Minibinder variants against the Nitrospinaceae metal-binding protein

The target is a metal-binding protein from Nitrospinaceae; the sequence shown may be one domain of it.

Target sequence: MISETANVKHLPTERVSSSQMIQEAEALGSARAKVIPVHEITLGHWVRLRCQFGCSFFNQRHTCPTFTPTSDEMGDILLSYRRAMMVEASNSADVHALVLCLESRLREKGFFKAFGMGALPCDLCEVCTIESNCKYPDRARPTLQACGIDVSQTLLNIGWDFAVKFQPCTEGHTIGMVLLD

Starting design, a 64-residue minibinder: HDRYLEEREAQRLAAPLFRRLRAASRSPDSDPSEIRELIDLLRRIYRDFGEDDWIDEYLERYAR

The structures and the binding outcomes on this page all come from a structure prediction model; nothing here was measured in an assay.

The first variant was made from the starting design, which served as the current lead, meaning the best design so far. Carrying p.Phe18Met and p.Tyr62Asp, the binder was predicted to bind far worse than the current lead. In the lead, Phe18 on the binder's helix 1 lay against the target's Pro37 and His39, while Tyr62 on helix 3 hydrogen-bonded to the target's Glu40. The variant's placement was too uncertain to read any new contacts. Putting a negative Asp near the negative Glu40 may have hurt, but the two mutations were not separated. The starting design remained the lead.

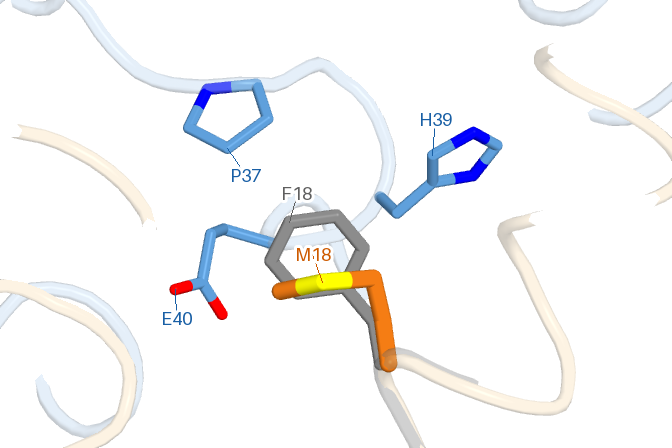
p.Phe18Met near the target's Pro37, His39 and Glu40 (blue), with the old side chain in gray, the new one in orange, and the variant laid onto the earlier design's pose. Each close-up shows one of several predicted models, with close polar atoms joined by dashes; some don't hold up in repeat predictions, and the text doesn't count them.

The next variant combined p.Arg8His and p.Phe18Ile, both on helix 1. The model said that together they greatly weakened the interface with the target. Arg8 had formed a salt bridge with the target's Asp76, hydrogen bonds to that residue's backbone and to Ser80, and a contact with Leu79. Phe18 had covered Pro37 and His39. Again the model could not place the variant reliably. His carries less positive charge than Arg, and Ile lacks Phe's aromatic ring, so either change could have contributed. The lead was unchanged.

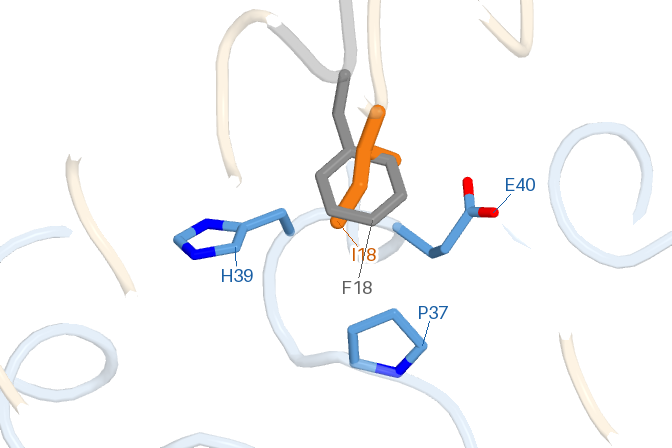
p.Phe18Ile near the target's Pro37, His39 and Glu40.

With p.Tyr4Glu made, the binder was expected to bind the target about equally well. Tyr4, near the start of helix 1, had rested against the target's Ser80 and hydrogen-bonded to it; Glu4 made only slight contact there. The binder's Phe49 also lost its contact with the target's Arg82. The likely inference is that the Ser80 contact added little to predicted binding. With no gain, the mutation was not carried forward.

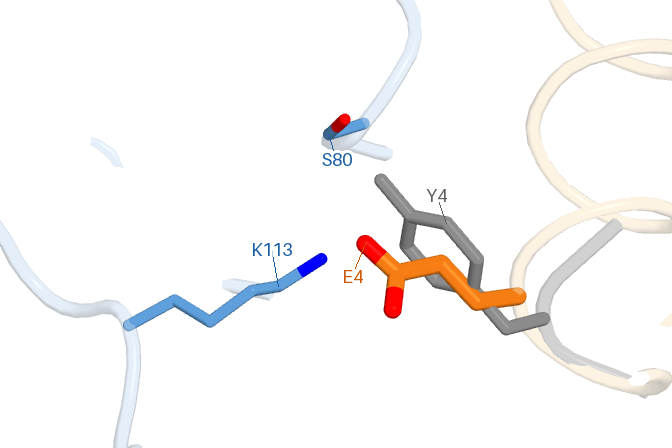
p.Tyr4Glu near the target's Ser80 and Lys113.

The p.Arg12Ile variant was predicted to bind the target less avidly than the current lead. Arg12 on helix 1 had only grazed the target's Leu79, and Ile12 sat more fully against it, a reasonable match of two greasy side chains. Elsewhere, however, Tyr4 lost its hydrogen bond to Ser80 and Arg8 lost its hydrogen bond to the backbone of Asp76. The added contact evidently did not make up for the change, though the contacts do not fully explain why. Arg12 was kept.

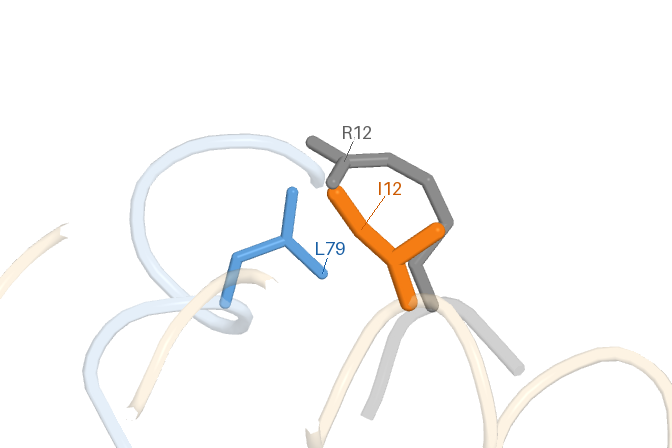
p.Arg12Ile near the target's Leu79.

The variant with p.Arg26Met and p.Arg61Phe was built from the same lead. Toward the target, it was predicted to be the weaker binder. Arg26 on helix 1 had hydrogen-bonded to the target's Asn157, whereas Met26 made no lasting contact. Arg61 on helix 3 had hydrogen-bonded to the backbone of Asn157 and Ile158 and touched Ile158, despite lying close to the like-charged Lys34. Phe61 kept the Ile158 contact and added Gly159, but could not replace the hydrogen bonds. Phe49 also lost Arg82. Loss of polar contacts is a plausible cause, shared between the two positions. Neither mutation was kept.

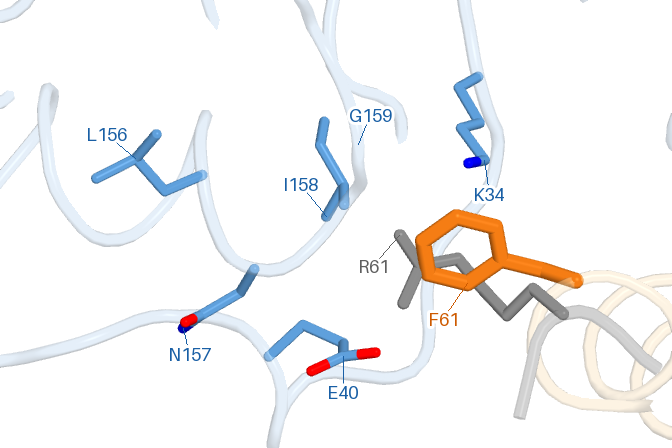
p.Arg61Phe near the target's Lys34, Glu40, Leu156, Asn157, Ile158 and Gly159.

Relative to the current lead, p.Arg22Phe was predicted to weaken the association with the target by a large margin. Arg22, on helix 1, had formed a salt bridge with the target's Glu40, a hydrogen bond to the backbone of His39 and a contact with Asn157. The model gave no trustworthy position for Phe22. As this was a single mutation, the drop can be tied to position 22: an uncharged ring cannot pair with Glu40, which probably accounts for at least part of it. Arg22 stayed in the lead.

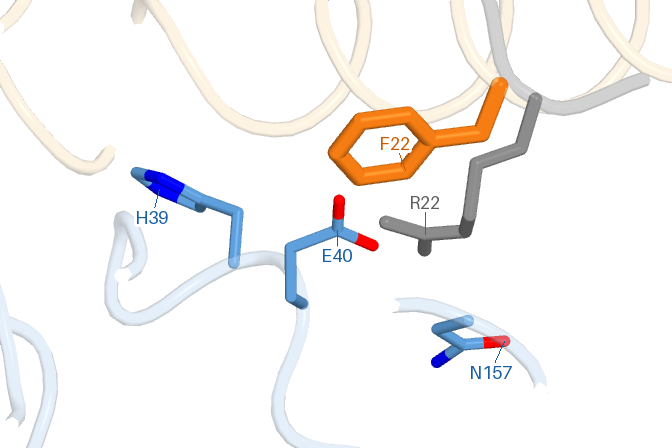
p.Arg22Phe near the target's His39, Glu40 and Asn157.

Carrying p.Arg8Gln and p.Glu51Asp, the binder was predicted to bind about as well as the current lead. Gln8 made only a light contact with Leu79 and Ser80, giving up Arg8's salt bridge and hydrogen bonds. In the loop before helix 3, Glu51 had made no steady contact, while Asp51 formed a salt bridge with the target's Arg82. Gln11 gained a hydrogen bond to the backbone of Tyr81; Tyr4 lost its bond to Ser80, and Ile55 its contact with Pro37. The gains may have offset the losses. The lead was not replaced.

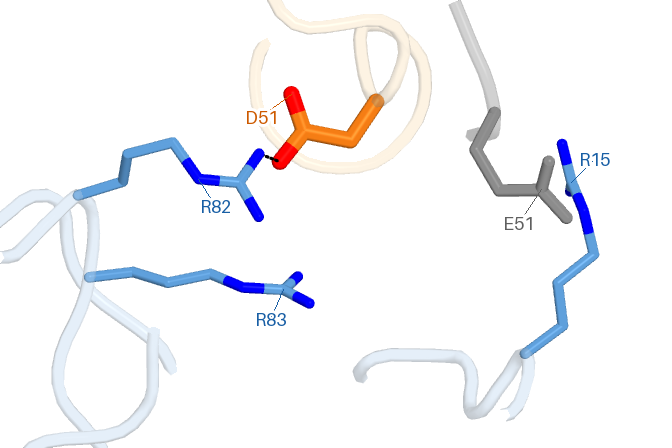
p.Glu51Asp near the target's Arg15, Arg82 and Arg83.

The model said that p.Arg61Gln strengthened the interface with the target. Gln61 still lay against Ile158 and hydrogen-bonded to the backbone of Gly159, instead of those of Asn157 and Ile158. Phe18 added a contact with Glu40, and Phe49 reached Arg83 and Asp181. On the debit side, Tyr4 lost Ser80, and Arg8 lost its salt bridge and backbone hydrogen bond with Asp76. A likely reason for the gain is that Gln removed the positive charge near Lys34 while keeping a polar group. This variant became the current lead, so p.Arg61Gln was carried forward.

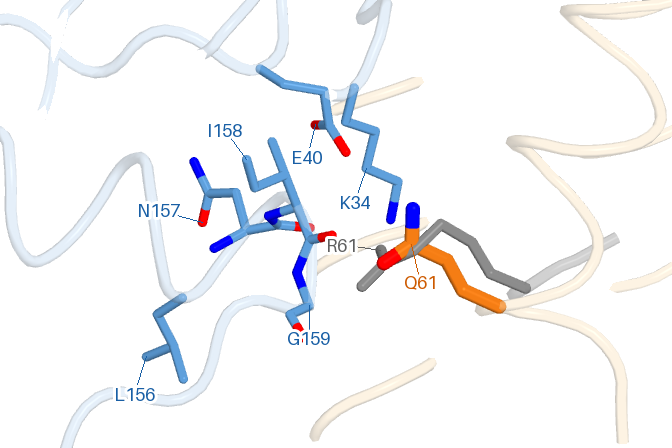
p.Arg61Gln near the target's Lys34, Glu40, Leu156, Asn157, Ile158 and Gly159.

With p.Arg8Met and p.Arg22Lys made together in the new lead, the binder was expected to bind the target much worse. Arg8 now only skimmed Leu79 and Ser80, but Arg22 still held its salt bridge with Glu40, its hydrogen bond to the backbone of His39 and its contact with Asn157. The variant's pose was unreliable. Lys keeps the positive charge, so charge alone may not be enough at position 22, although the pairing with Met8 leaves that open. The lead with Gln61 stood.

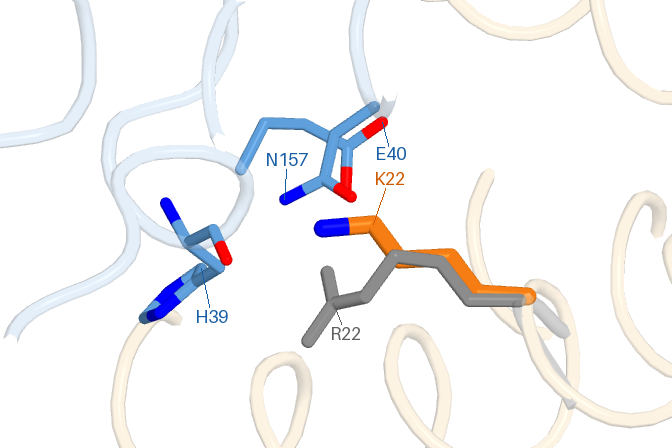
p.Arg22Lys near the target's His39, Glu40 and Asn157, with the variant laid onto the earlier design's pose.

The variant with p.Ile45Leu and p.Glu51Ala was predicted to bind the target far less avidly than the current lead. Ile45 on helix 2 had only a slight contact with Arg82. Glu51 had by now formed a salt bridge with the target's Arg15 and lay against Arg15 and Val16. Ala51 is too small and uncharged to keep that pairing, but with no dependable pose, the contacts do not explain so large a drop or show which mutation caused it. Both original residues were retained.

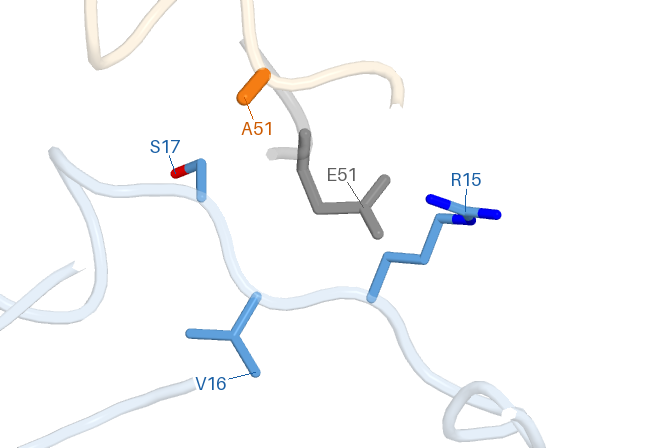
p.Glu51Ala near the target's Arg15, Val16 and Ser17, with the variant laid onto the earlier design's pose.

The p.Tyr58Asp variant was built from the current lead. Toward the target, it was predicted to be by far the weaker binder. Tyr58 on helix 3 had covered Lys34, Ile36, Pro37, Glu40 and Ile158 and hydrogen-bonded to Glu40. Asp58 gained a salt bridge with Lys34 but touched only Pro37 and Glu40 besides, and put a negative charge close to Glu40. Phe49 lost Arg83 and Asp181, and Glu51 its packing against Arg15. One new salt bridge probably could not replace a large aromatic side chain. Tyr58 was kept.

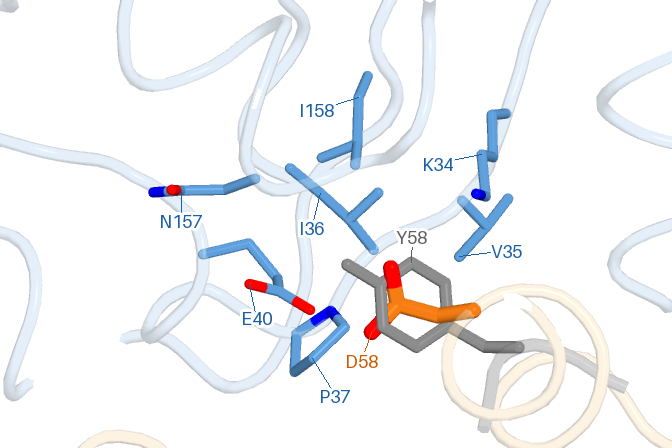
p.Tyr58Asp near the target's Lys34, Val35, Ile36, Pro37, Glu40, Asn157 and Ile158.

Relative to the current lead, p.Gln11Met was predicted to weaken the association with the target. Position 11, on helix 1, kept its backbone hydrogen bond to His39 after the change. Met11 touched His39, Leu79 and Arg82, but lost the side-chain hydrogen bond to the backbone of Tyr81. Arg12 gained Leu79, and Tyr46 gained Pro37 and a hydrogen bond to His39, while Ala15 lost His39 and Phe49 lost Arg83 and Asp181. The lost polar contact is a likely contributor, since Met cannot replace it. The lead kept Gln11.

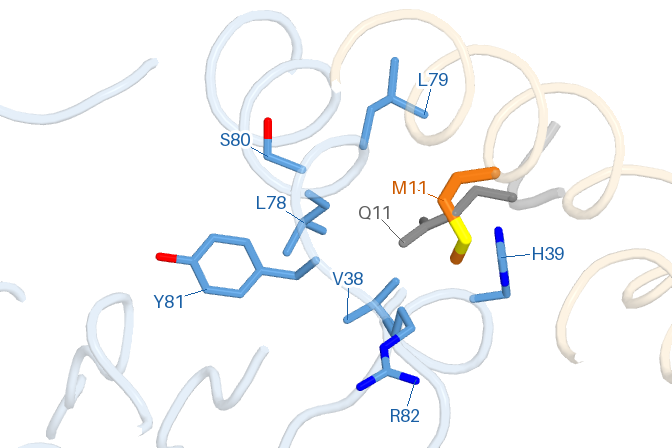
p.Gln11Met near the target's Val38, His39, Leu78, Leu79, Ser80, Tyr81 and Arg82.

Carrying p.Tyr4Glu and p.Arg8Lys, the binder was predicted to bind about as well as the current lead. In that lead, Tyr4 made no steady contact with the target and Arg8 only a faint one with Leu79 and Ser80. Neither Glu4 nor Lys8 made a lasting contact, so there was little to lose, which fits the unchanged prediction. The mutations were not adopted.

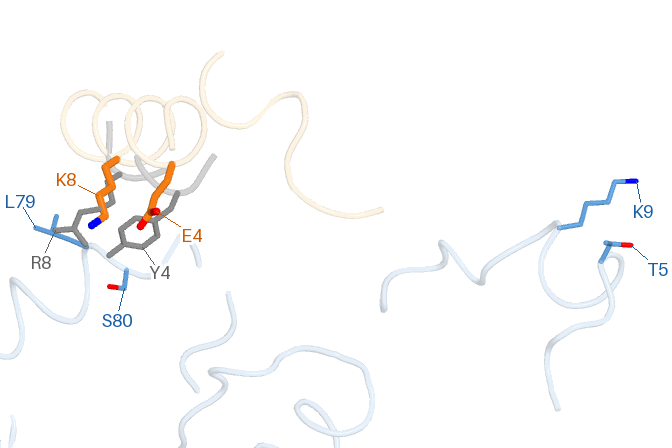
p.Tyr4Glu and p.Arg8Lys near the target's Thr5, Lys9, Leu79 and Ser80.

The next variant carried p.Glu7Lys on helix 1 and p.Gly50Ser in the loop before helix 3. The model said that the pair weakened the interface with the target severely. Glu7 had no steady contact in the lead, and Gly50 only brushed Arg83. The variant could not be placed with confidence, and the contacts do not explain the size of the loss or assign it to either mutation. The lead was unchanged.

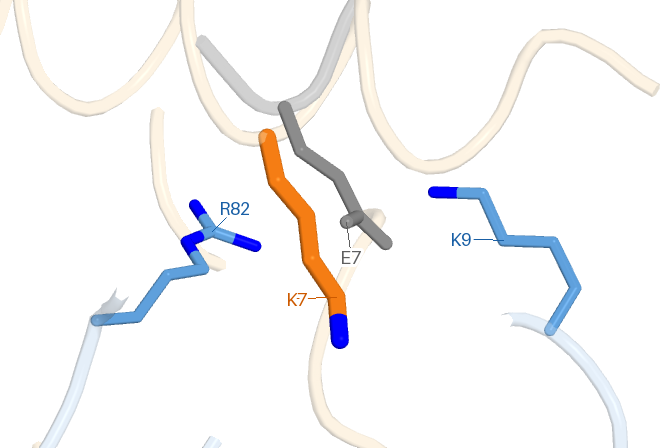
p.Glu7Lys near the target's Lys9 and Arg82, with the variant laid onto the earlier design's pose.

With p.Glu51Leu and p.Trp54Phe made, the binder was expected to bind the target better. Leu51 gave up Glu51's contacts with Arg15 and Val16 and lay against Arg82 and Arg83 instead. On helix 3, Phe54 touched the same residues as Trp54: Val35, Ile36, Pro37 and Arg83. Arg8 regained its salt bridge and backbone hydrogen bond with Asp76 and its bond to Ser80. Ala15 lost His39, Arg22 its hydrogen bond to the backbone of His39, and Phe49 lost Arg83. The smaller ring evidently still sufficed at position 54, but the gain cannot be divided between the mutations. Both were carried forward in the new lead.

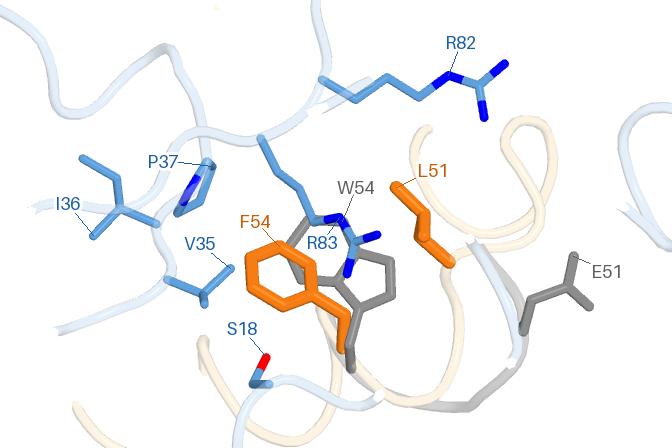
p.Trp54Phe and p.Glu51Leu near the target's Ser18, Val35, Ile36, Pro37, Arg82 and Arg83, with the old binder laid onto the new pose.

The p.Phe54Gly variant was predicted to bind the target far less avidly than the current lead. Phe54 had covered Val35, Ile36, Pro37 and Arg83; Gly has no side chain with which to do so, the likely reason for the drop. No reliable pose was returned. Phe54 remained.

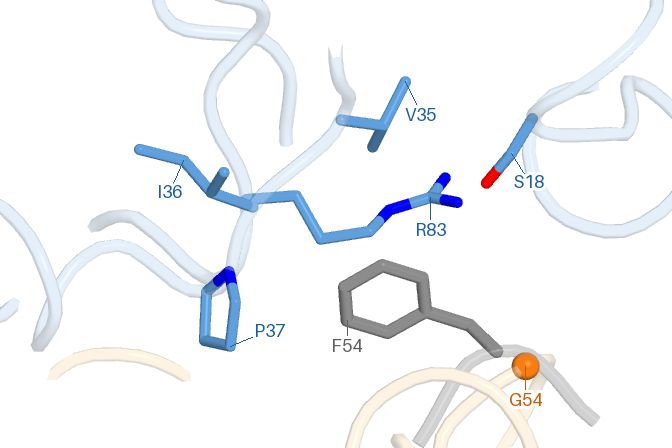
p.Phe54Gly near the target's Ser18, Val35, Ile36, Pro37 and Arg83, with the variant laid onto the earlier design's pose.

The variant with p.Ser33Gly on helix 2 and p.Glu60Ala on helix 3 was built from the same lead. Toward the target, it was predicted to be the weaker binder. None of the four residues, old or new, made steady contact with the target. Phe18 lost Glu40 and Tyr46 lost His39, but the contacts do not show how the mutations led to this. Neither was kept.

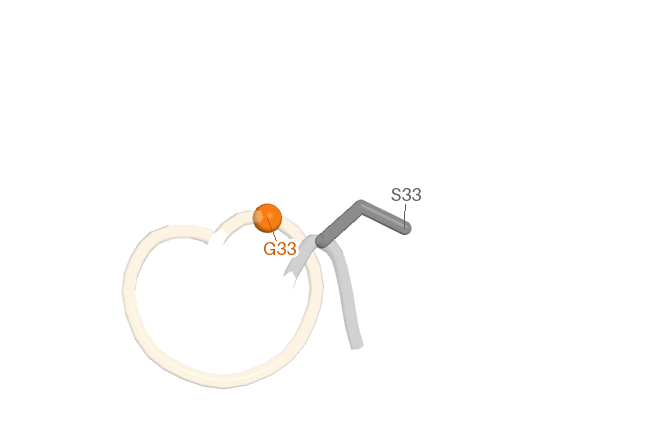
p.Ser33Gly, where no target residue is close enough to be drawn.

The overall best was therefore the lead carrying p.Arg61Gln, p.Glu51Leu and p.Trp54Phe, predicted to bind far better than the starting design.

Final design: HDRYLEEREAQRLAAPLFRRLRAASRSPDSDPSEIRELIDLLRRIYRDFGLDDFIDEYLEQYAR

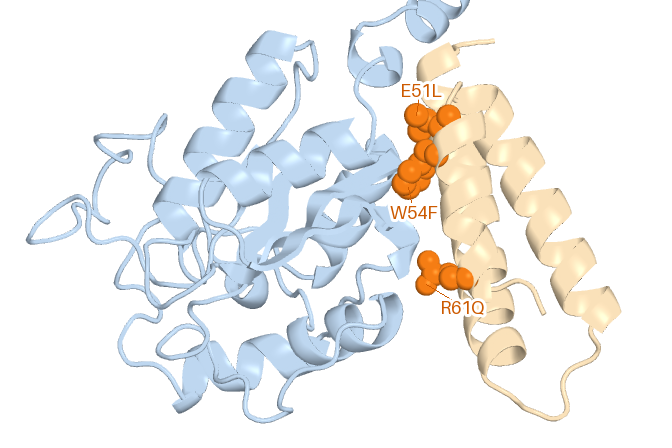
The whole final complex, with the target in pale blue, the binder in pale orange, and the side chains that differ from the start shown as orange spheres.

The predictions favor a binder that presents aromatic side chains to the target's Lys34 to Pro37 strand and pairs positive charge with Glu40. Tyr58 and Arg22 have the clearest support, since single changes to Asp and Phe were each predicted to be very costly. Position 54 needs a ring: Phe served, and Gly did not. Phe18 and Tyr62 probably matter too, but they were changed only alongside other residues.

Around this core, Gln11 was favored over Met, and Arg12 over Ile. Position 61, near Lys34, favored neutral, polar Gln over Arg. Leu51 suited the surface of Arg82 and Arg83 in the best design, though its benefit was never separated from that of Phe54. Position 4 tolerated Glu, and position 8 accepted Gln or Lys in pairs with no predicted loss, so neither looks like an anchor.

The main things to avoid are negative charge beside Glu40, removal of the ring at position 54, and greasy replacements for the polar residues at 11 and 22. Mutations away from the interface also deserve caution, as the pair at 33 and 60 was predicted to weaken binding without touching the target.